Biochemist: What surface does this nanobody cover on its target, the bacterial methylated-DNA--protein-cysteine methyltransferase?

The target sequence is MKADITYARMDSPVGPLWVATTEMGICAVGLGIGQPEAFFAWLARHIAPEPPREDAETLALALAQLREYFSRIRRAFDLPLDVRGTAFQKAVWAEVARIPYGTTTTYSKIAQRIGRPGAARAVGAAVGANPLPILIPCHRVIGVGGSLTGYGGGLEVKAALLRLEGTLQRTPPHRGLGDAERHEIDFRA

The starting nanobody is QVQLVESGGGLVQAGDSLRLSCAASGLTFSDYSMGWFRQAPGREREFVASISGDGSTTYGTDSVKGRFAISRDNAKNTMYLQMNSLKPEDTAVYYCAARDSNKRKLKWRYWGQGTQVTVSS

The predicted pose of the binder on its target:
């Protein structure tokens, strides 16, 4: 029997999101630039070549929890996940999943925690390949000195998620250049 | 055999209240998260609200938040939707649904036949 993949779309303050599930759990979230094309391509390559079926009913709980997260009333998710990746990627993502809401860590600290000190560049590649942004909170991994490097959904999305969680100050509104700006929420640092 | 049977629908005026019931049989009710969905004519069926197996956690869509309240009575194998401050846009067939949350399934496996709610202006 072929894998039965379903998905749904929602709007969010960081742009449209796509969420997909198998019978085992949520397997992909599409967020940021290059979506939904990268999301569907990832599913075809890593889960099943058949196109997934749109089914907002199956995804209703996942979408509800994501809405609560963006409304800042949910800080952790209670959803089954179907995490697909190499052993190294899964080790990295397991450490990422432990980063508390409203905090950050560095790539080198993750490398150290997985027993691979000096592997910060490889950790960065694994963080960027995270198929489940937000649910596996890769936006909470930053460079030494606070730089916002290495996010698969784009650096503007990473900054917006950190502002939502209260780890970055909101940039004041700027007239005349606002066409490229997203809606921003003032977060306490 | 699992059955979900909705009741309590009807025709009301804007601003009125209704209480929907969903009676469940053929399952261990507390193992299931229960949900309400609705379908207006010509539209896709949409999520309204859900409640965890033990009743401790609820979710609701933004358009009904503050107006609708979901509850359950596990001794009676029944879920409820209290609908207050009804608006014409709440007009739909309302469906009860169940998913096996004890086994962490996301798919809503069991569905009722639906009950019509019509809100006139």
């Amino acid at each position: 029997m072929k894998a039965d993949i379903t998905y749904a779309r929602m709007d969010s303050p960081v742009g449209p999101l796509w969420v997909a599930t198998t019978e085992m759990g949520i397997c992909a979230v599409g967020l940021g630039i290059g979506q939904p094309e990268a999301f569907f391509a990832w599913l075809a390559r890593h889960i099943a070549p058949e196109p997934p079926r749109e089914d907002a009913e199956t995804l209703a709980l996942a979408l509800a929890q994501l809405r609560e997260y963006f409304s800042r009333i949910r800080r952790a998710f209670d959803l089954p996940l179907d995490v697909r990746g190499t052993a190294f990627q899964k080790a990295v993502w397991a450490e990422v999943a432990r980063i508390p809401y409203g905090t950050t860590t560095t790539y080198s600290k993750i490398a150290q925690r997985i027993g691979r000190p000096g592997a910060a560049r490889a950790v960065g590649a694994a963080v960027g390949a995270n198929p489940l942004p937000i649910l596996i909170p890769c936006h909470r991994v930053i460079g030494v000195g606070g730089s916002l490097t290495g996010y698969g959904g784009g650096l503007e999305v990473k900054a917006a998620l950190l502002r939502l969680e209260g780890t970055l100050q909101r940039t004041p509104p700027h007239r005349g250049l606002g066409d490229a700006e997203r809606h921003e929420i003032d977060f306490r640092a | 055999q699992v059955q979900l049977v909705e009741s309590g629908g009807g025709l009301v005026q804007a601003g009125d209240s209704l209480r929907l019931s969903c009676a469940a049989s053929g399952l261990t009710f507390s193992d299931y998260s229960m949900g309400w969905f609705r379908q207006a004519p010509g539209r896709e069926r949409e999520f309204v609200a859900s409640i965890s197996g033990d009743g401790s956690t609820t979710y609701g869509t933004d358009s009904v938040k503050g107006r609708f309240a979901i509850s359950r009575d596990n001794a009676k194998n029944t879920m409820y939707l209290q609908m207050n401050s009804l608006k014409p846009e709440d007009t739909a067939v309302y469906y009860c649904a169940a998913r096996d949350s004890n086994k962490r399934k996301l798919k809503w496996r069991y569905w009722g036949q639906g009950t019509q709610v019509t809100v006139s202006s």

Structural biologist: Numbering each chain sequentially, it covers a helical stretch of the target from E57 to E68, and beside it a greasy patch formed by T21, I26 and P80, with acidic D78 nearby. All the structures and binding outcomes here come from computation, and none from measurement.

Biochemist: The first candidate makes the replacements L106M, K107P and W108Y in the binder's CDR3. What do those residues touch?

Structural biologist: L106 rests on target T21, I26 and P80, K107 grazes target T58, and W108 lies against target E57, hydrogen-bonding to its backbone. The candidate is predicted to bind far more weakly than the starting design, our baseline. The model cannot place it reliably, so no single replacement can be blamed.

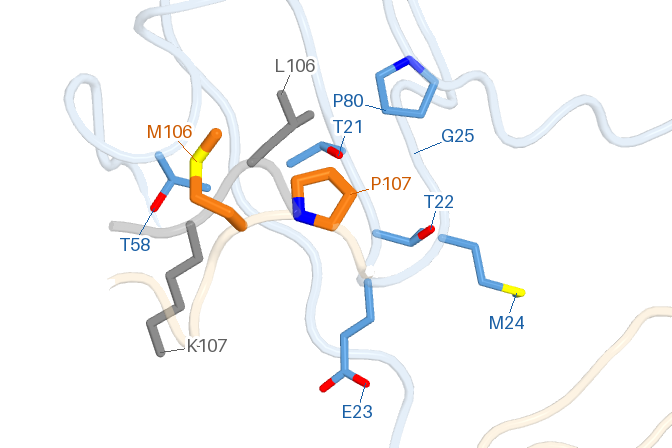
L106M and K107P near target T21, E23, T58 and P80, with old side chains gray, new ones orange and target residues blue. Here and below, any dashes link polar atoms that lie close in one sampled model; the description keeps to bonds found in a majority of the models.

Biochemist: What about Y59R, K105R and L106R?

Structural biologist: Y59, in CDR2, covers target L61, A64, Q65 and E68 and hydrogen-bonds to Q65. K105 brushes target E23, and L106 fills the greasy patch. This set is much less likely to bind, by the model, and has no dependable pose. Putting charges on nonpolar surfaces may be costly, even on an acidic target.

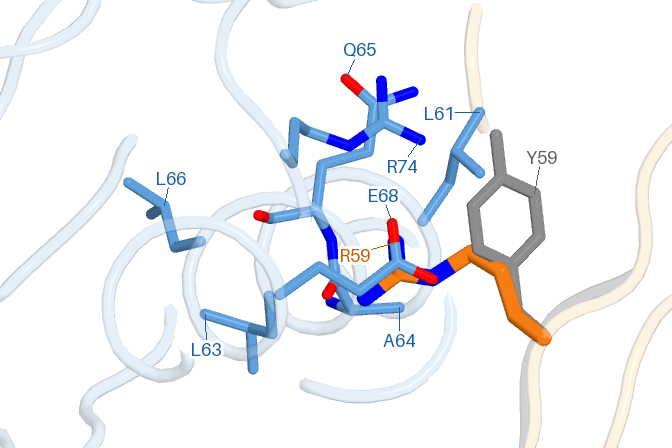
Y59R overlaid on the baseline pose, near target L61, A64, Q65 and E68.

Biochemist: And L106F alone?

Structural biologist: Phenylalanine takes the leucine's place against target T21, I26 and P80. That is predicted to diminish binding sharply, leaving the complex uncertain. Both residues are hydrophobic, so I infer that shape matters: a flat, rigid ring may not fit where a branched leucine does.

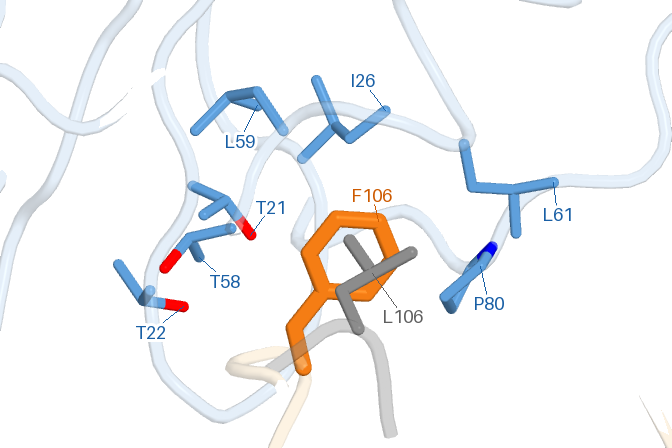
L106F near target T21, I26, L61 and P80.

Biochemist: How does K107P fare by itself?

Structural biologist: The lysine only skims target T58, yet this candidate is predicted to bind much more weakly, with no convincing pose. So faint a contact hardly explains that. Proline restricts the backbone and removes an amide hydrogen, which could distort the loop between L106 and W108.

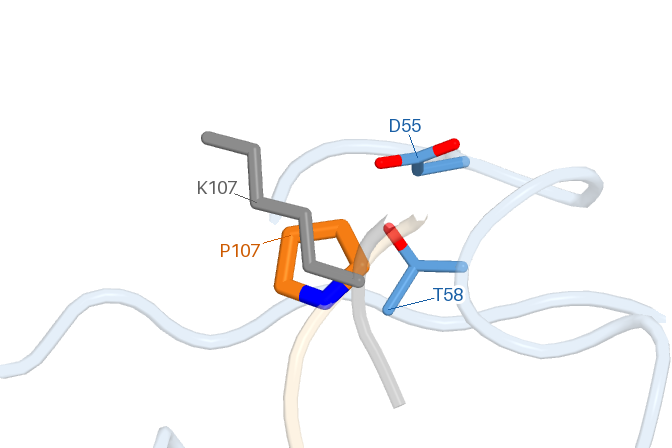
K107P overlaid on the baseline pose, near target D55 and T58.

Biochemist: Suppose we take L106Y, K107R and W108H.

Structural biologist: Those alter the same stretch, which meets the target's greasy patch, T58 and E57. By the model, binding becomes far less likely, and no arrangement is trustworthy. Tyrosine may share phenylalanine's difficulty at 106, though the other replacements could contribute.

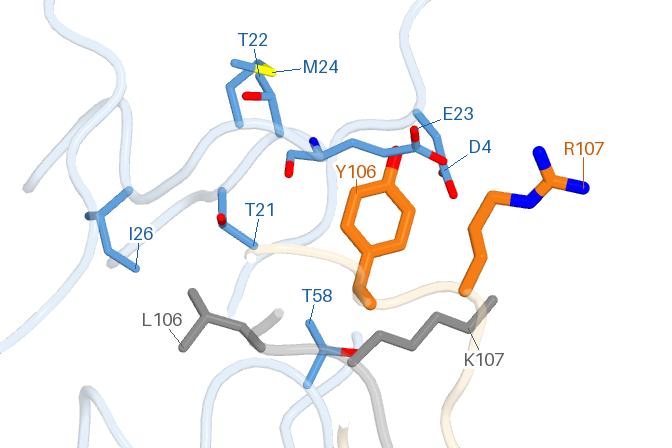
L106Y and K107R overlaid on the baseline pose, near target T21, E23, I26 and T58.

Biochemist: What happens with Y59T, R104K and L106K?

Structural biologist: Y59 lies on the target helix and L106 on the patch. R104, in CDR3, forms a salt bridge with target D78, hydrogen-bonds to the L79 backbone and leans on P80. The trio is predicted to diminish binding greatly, and the pose is unresolved. Lysine keeps the charge at 104 but lacks arginine's flat, multi-donor head. That might matter, as might the smaller residue at 59 or the charge at 106.

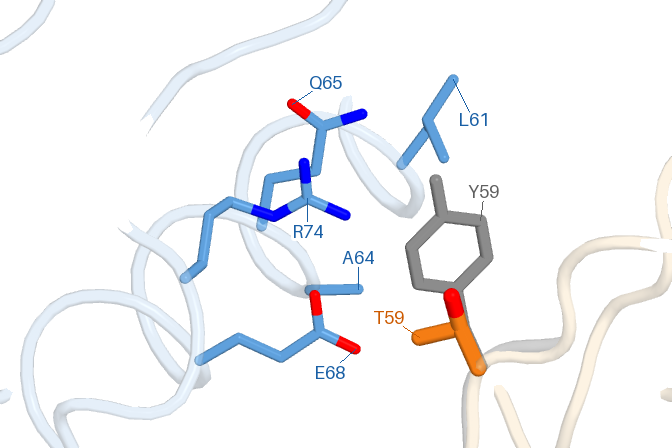
Y59T overlaid on the baseline pose, near target L61, A64, Q65 and E68.

Biochemist: What do S33A, T58I and S101D do?

Structural biologist: Binder S33 in CDR1 and S101 in CDR3 have no stable contact, and binder T58 in CDR2 just reaches target E68. This candidate is predicted to bind more tightly and becomes the baseline, carrying all three forward. None of the new side chains holds onto the target, so the contacts leave the gain unexplained. An effect on loop shape is possible.

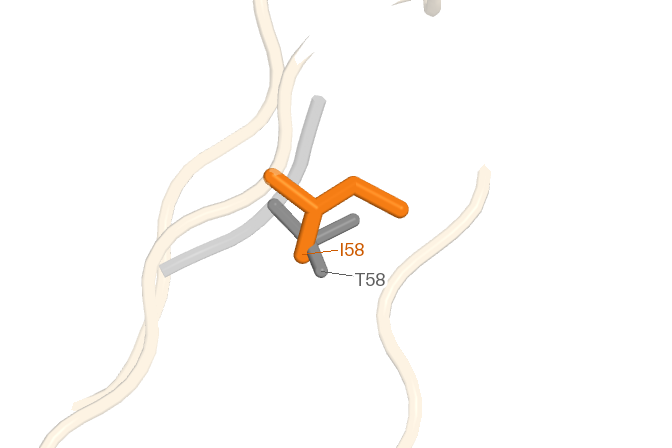
T58I, with no target residue close enough to draw.

Biochemist: From there, how about I58T, D101E and R109P?

Structural biologist: None of these binder positions, 58 in CDR2 or 101 and 109 in CDR3, touches the target consistently. The candidate is far less likely to bind, by the model, and lacks a credible pose. Proline might again bend CDR3 unfavorably, but it is not isolated here.

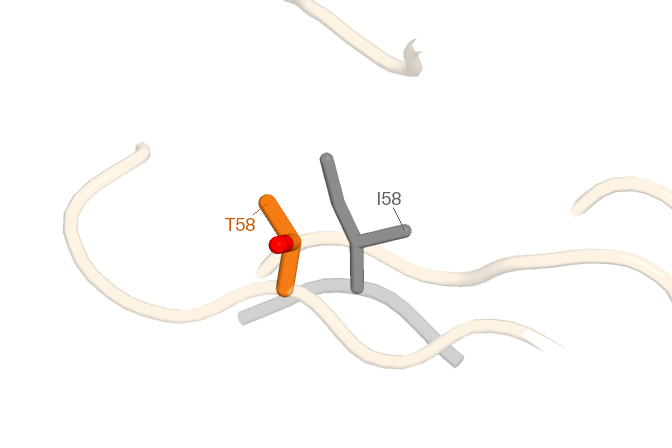
I58T, with no target residue near enough to show.

Biochemist: And R104A, K105R and K107L?

Structural biologist: In this baseline, R104 pairs with target D78 and rests on P80, K105 hydrogen-bonds to the backbone of target E23, and K107 sits near the like-charged target R53. Predicted binding is much weaker, with no settled pose. Alanine cannot make the salt bridge, which may outweigh any relief of repulsion at 107.

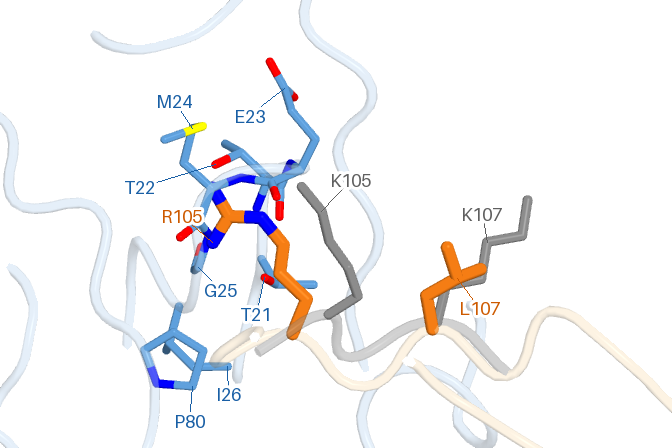
K107L and K105R overlaid on the baseline pose, near target T21, E23, I26 and P80.

Biochemist: What comes of I58N, R99M and R104M?

Structural biologist: I58 has no lasting contact, R99 in CDR3 grazes target L61, and R104 engages target D78 and P80. Together they are predicted to diminish binding heavily. The pose shifts: N58, M99 and W108 pack against target L61, binder G60 hydrogen-bonds through its backbone to target R67, and binder K65 meets target I73. But M104 loses its hold, and Y59 leaves target L61 and Q65. The new contacts apparently do not repay those losses.

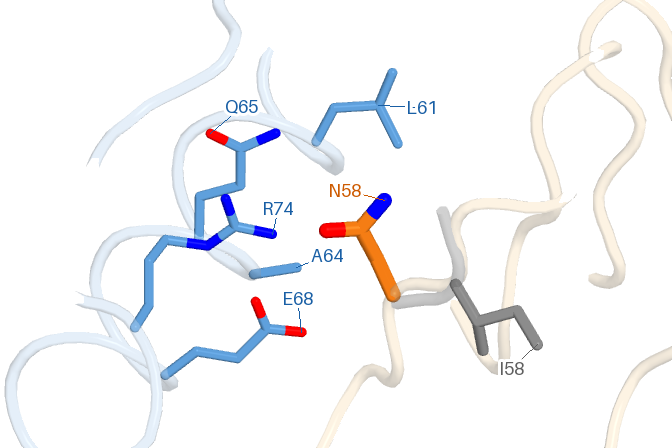
I58N with the old binder overlaid on the new pose, near target L61, A64, Q65 and E68.

Biochemist: What does L106W do alone?

Structural biologist: The leucine now nestles among target I26, L61 and P80. With tryptophan, the nanobody is predicted to bind far more weakly and cannot be positioned with confidence. As with phenylalanine, this suggests the site has little room for an aromatic ring.

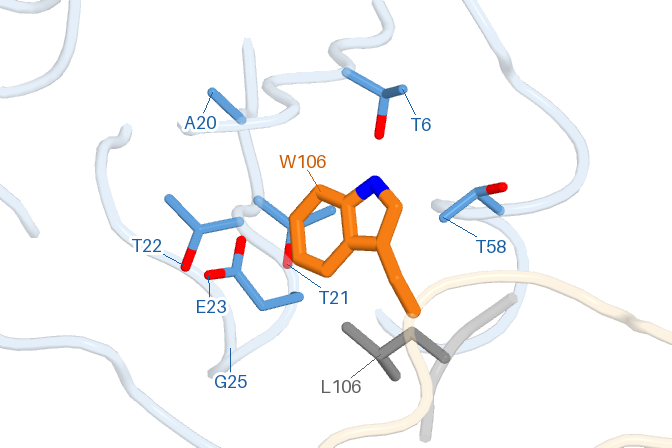
L106W overlaid on the baseline pose, near target T21, T22, E23 and T58.

Biochemist: Consider Y59T, L106S and K107D.

Structural biologist: Y59 covers the target helix, L106 fills the patch, and K107 is close to target R53. Binding is much less likely, by the model, and no firm pose emerges. Aspartate could in principle attract R53, but shrinking both packing residues probably gives up too much buried surface.

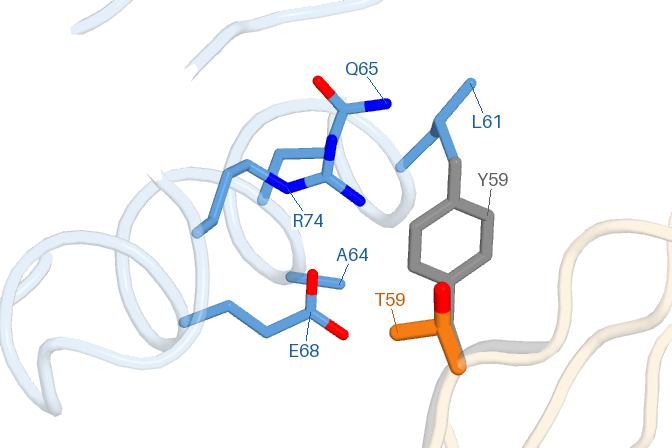
Y59T overlaid on the baseline pose, beside target L61, A64, Q65 and E68.

Biochemist: And I58T on its own?

Structural biologist: That returns a CDR2 residue with no regular contact to its starting identity. It is predicted to boost binding, giving a new baseline that keeps only S33A and S101D. Threonine makes no stable contact either, so the reason is unclear. It does suggest that the earlier gain came from S33A, S101D or both, and that D101E or R109P caused the loss when I58T accompanied them.

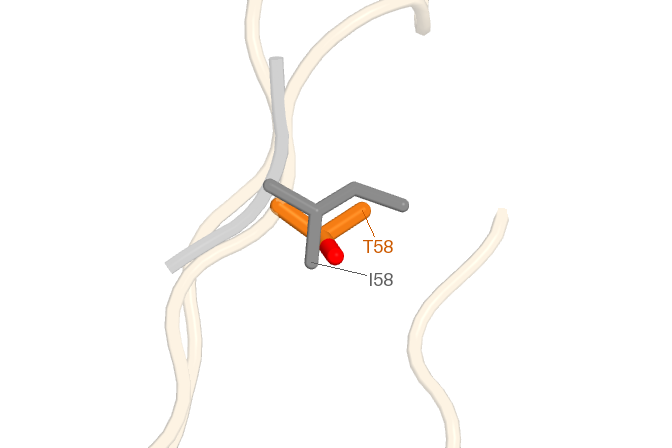
I58T, with no target residue within drawing range.

Biochemist: What about just R104L?

Structural biologist: The arginine bridges to target D78 and lies on P80. The leucine version is predicted to bind much more weakly, without a reliable pose. Leucine could still offer a greasy surface to P80, so the likely loss is arginine's charge and reach.

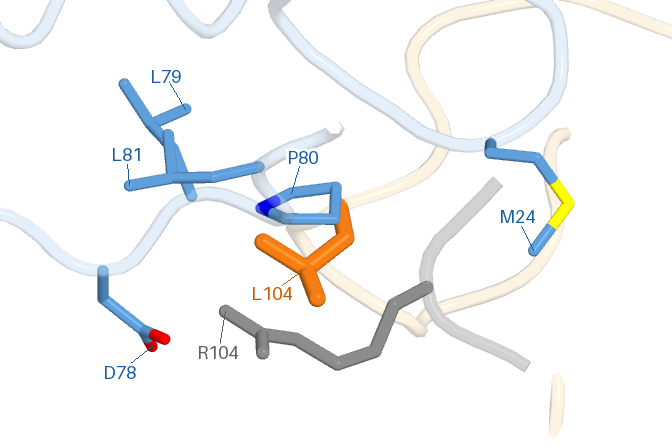
R104L overlaid on the baseline pose, near target D78, L79 and P80.

Biochemist: How does K103R do?

Structural biologist: K103, in CDR3, has no persistent contact with the target. Although the charge is preserved, this candidate is far less likely to bind, by the model, and its placement is uncertain. The contacts offer no explanation.

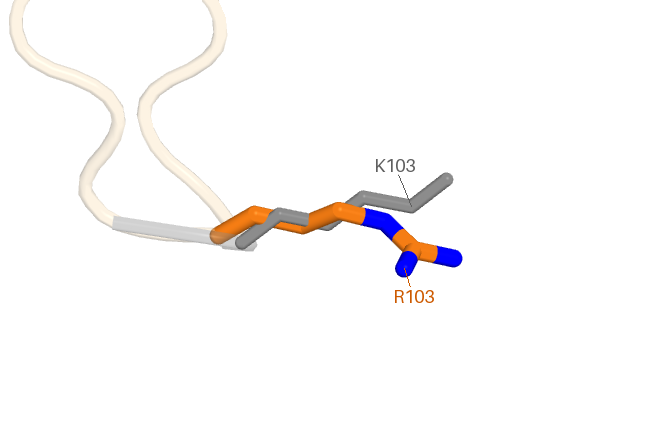
K103R, with no target residue close enough to draw.

Biochemist: And Y59N, L106S and K107Y?

Structural biologist: Y59 spans target L61 to E68, L106 touches target I26, L61 and P80, and K107 neighbors target R53. The combination is predicted to diminish binding severely, with no believable pose. Small polar residues at 59 and 106 probably leave those surfaces poorly covered.

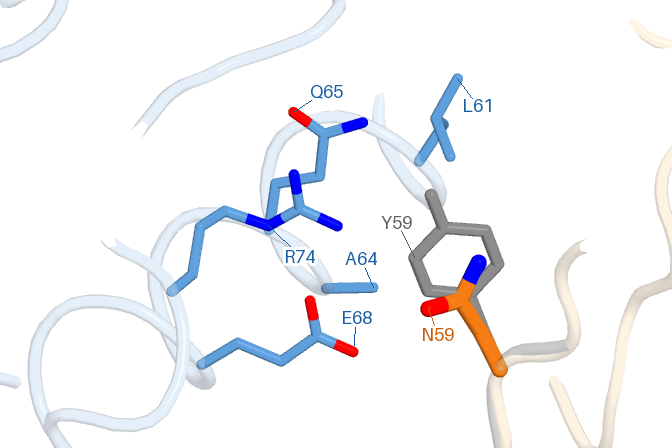
Y59N overlaid on the baseline pose, near target L61, A64, Q65 and E68.

Biochemist: What of D54S, T58I and K103R?

Structural biologist: Binder D54 and T58 in CDR2, like K103 in CDR3, make no steady contact. This candidate is predicted to bind more tightly, and all three enter the baseline. I58 now packs against target L61, A64, Q65 and E68, while Y59 gives up L61, A64 and its hydrogen bond to Q65. Framework F47 gains target A64, and S54 and R103 make no lasting contact. Isoleucine plausibly suits the nonpolar face of that helix. Still, threonine was preferred at 58 earlier, and K103R alone fared badly, so the benefit seems to depend on the combination.

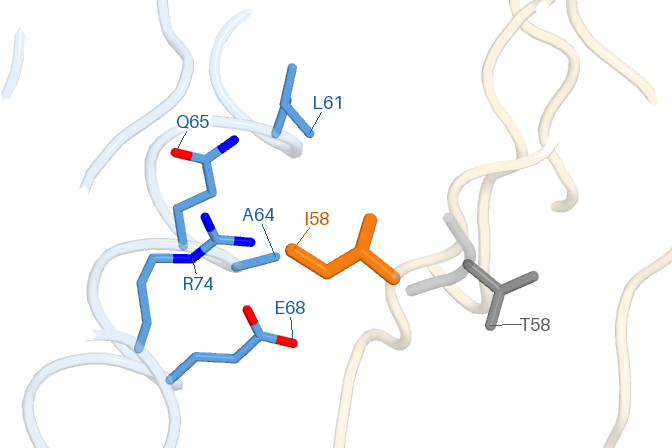
T58I near target L61, A64, Q65 and E68.

Biochemist: Which design comes out best overall?

Structural biologist: That one, carrying S33A, D54S, T58I, S101D and K103R. It is predicted to bind far more tightly than the start, with a confidently modelled interface.

Its sequence is QVQLVESGGGLVQAGDSLRLSCAASGLTFSDYAMGWFRQAPGREREFVASISGSGSTIYGTDSVKGRFAISRDNAKNTMYLQMNSLKPEDTAVYYCAARDDNRRKLKWRYWGQGTQVTVSS

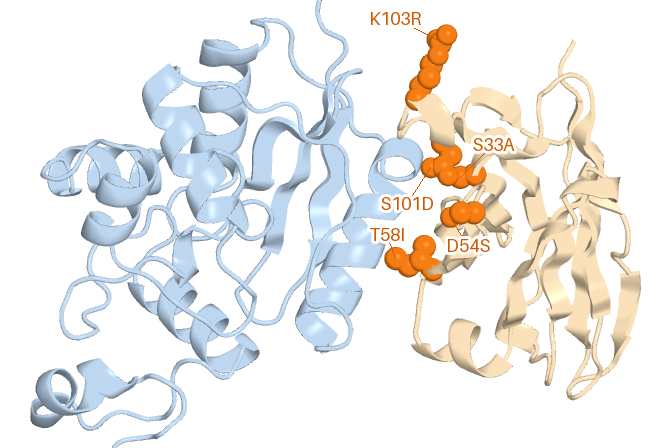
The whole final complex, with the target pale blue, the binder pale orange and side chains that differ from the start as orange spheres.

Biochemist: So what does this target want from a binder?

Structural biologist: The predictions favor arginine at binder position 104, pairing with target D78, and leucine at 106, fitting among target I26, L61 and P80. They also favor hydrophobic cover for the target helix around L61 and A64, supplied first by Y59 and finally by I58, with F47 alongside.

Target E57 is held throughout the improvements: in the final model, framework R45 supplies a salt bridge, F37 and W111 supply aromatic packing, and W108 hydrogen-bonds to its backbone. The framework residues were never varied, so their importance is inferred. Hydrogen bonds from K105 to the backbone of target E23, and from the backbone of G60 to target R67, complete the interface.

The predictions disfavor aromatic rings at 106, proline at 107 and loss of the arginine at 104. Charged or small polar residues at 59 and 106 also fare poorly, though only in combinations. The gains all come from replacing residues that initially had little or no contact, so the model favors keeping the CDR3 anchors and judging changes around them in context.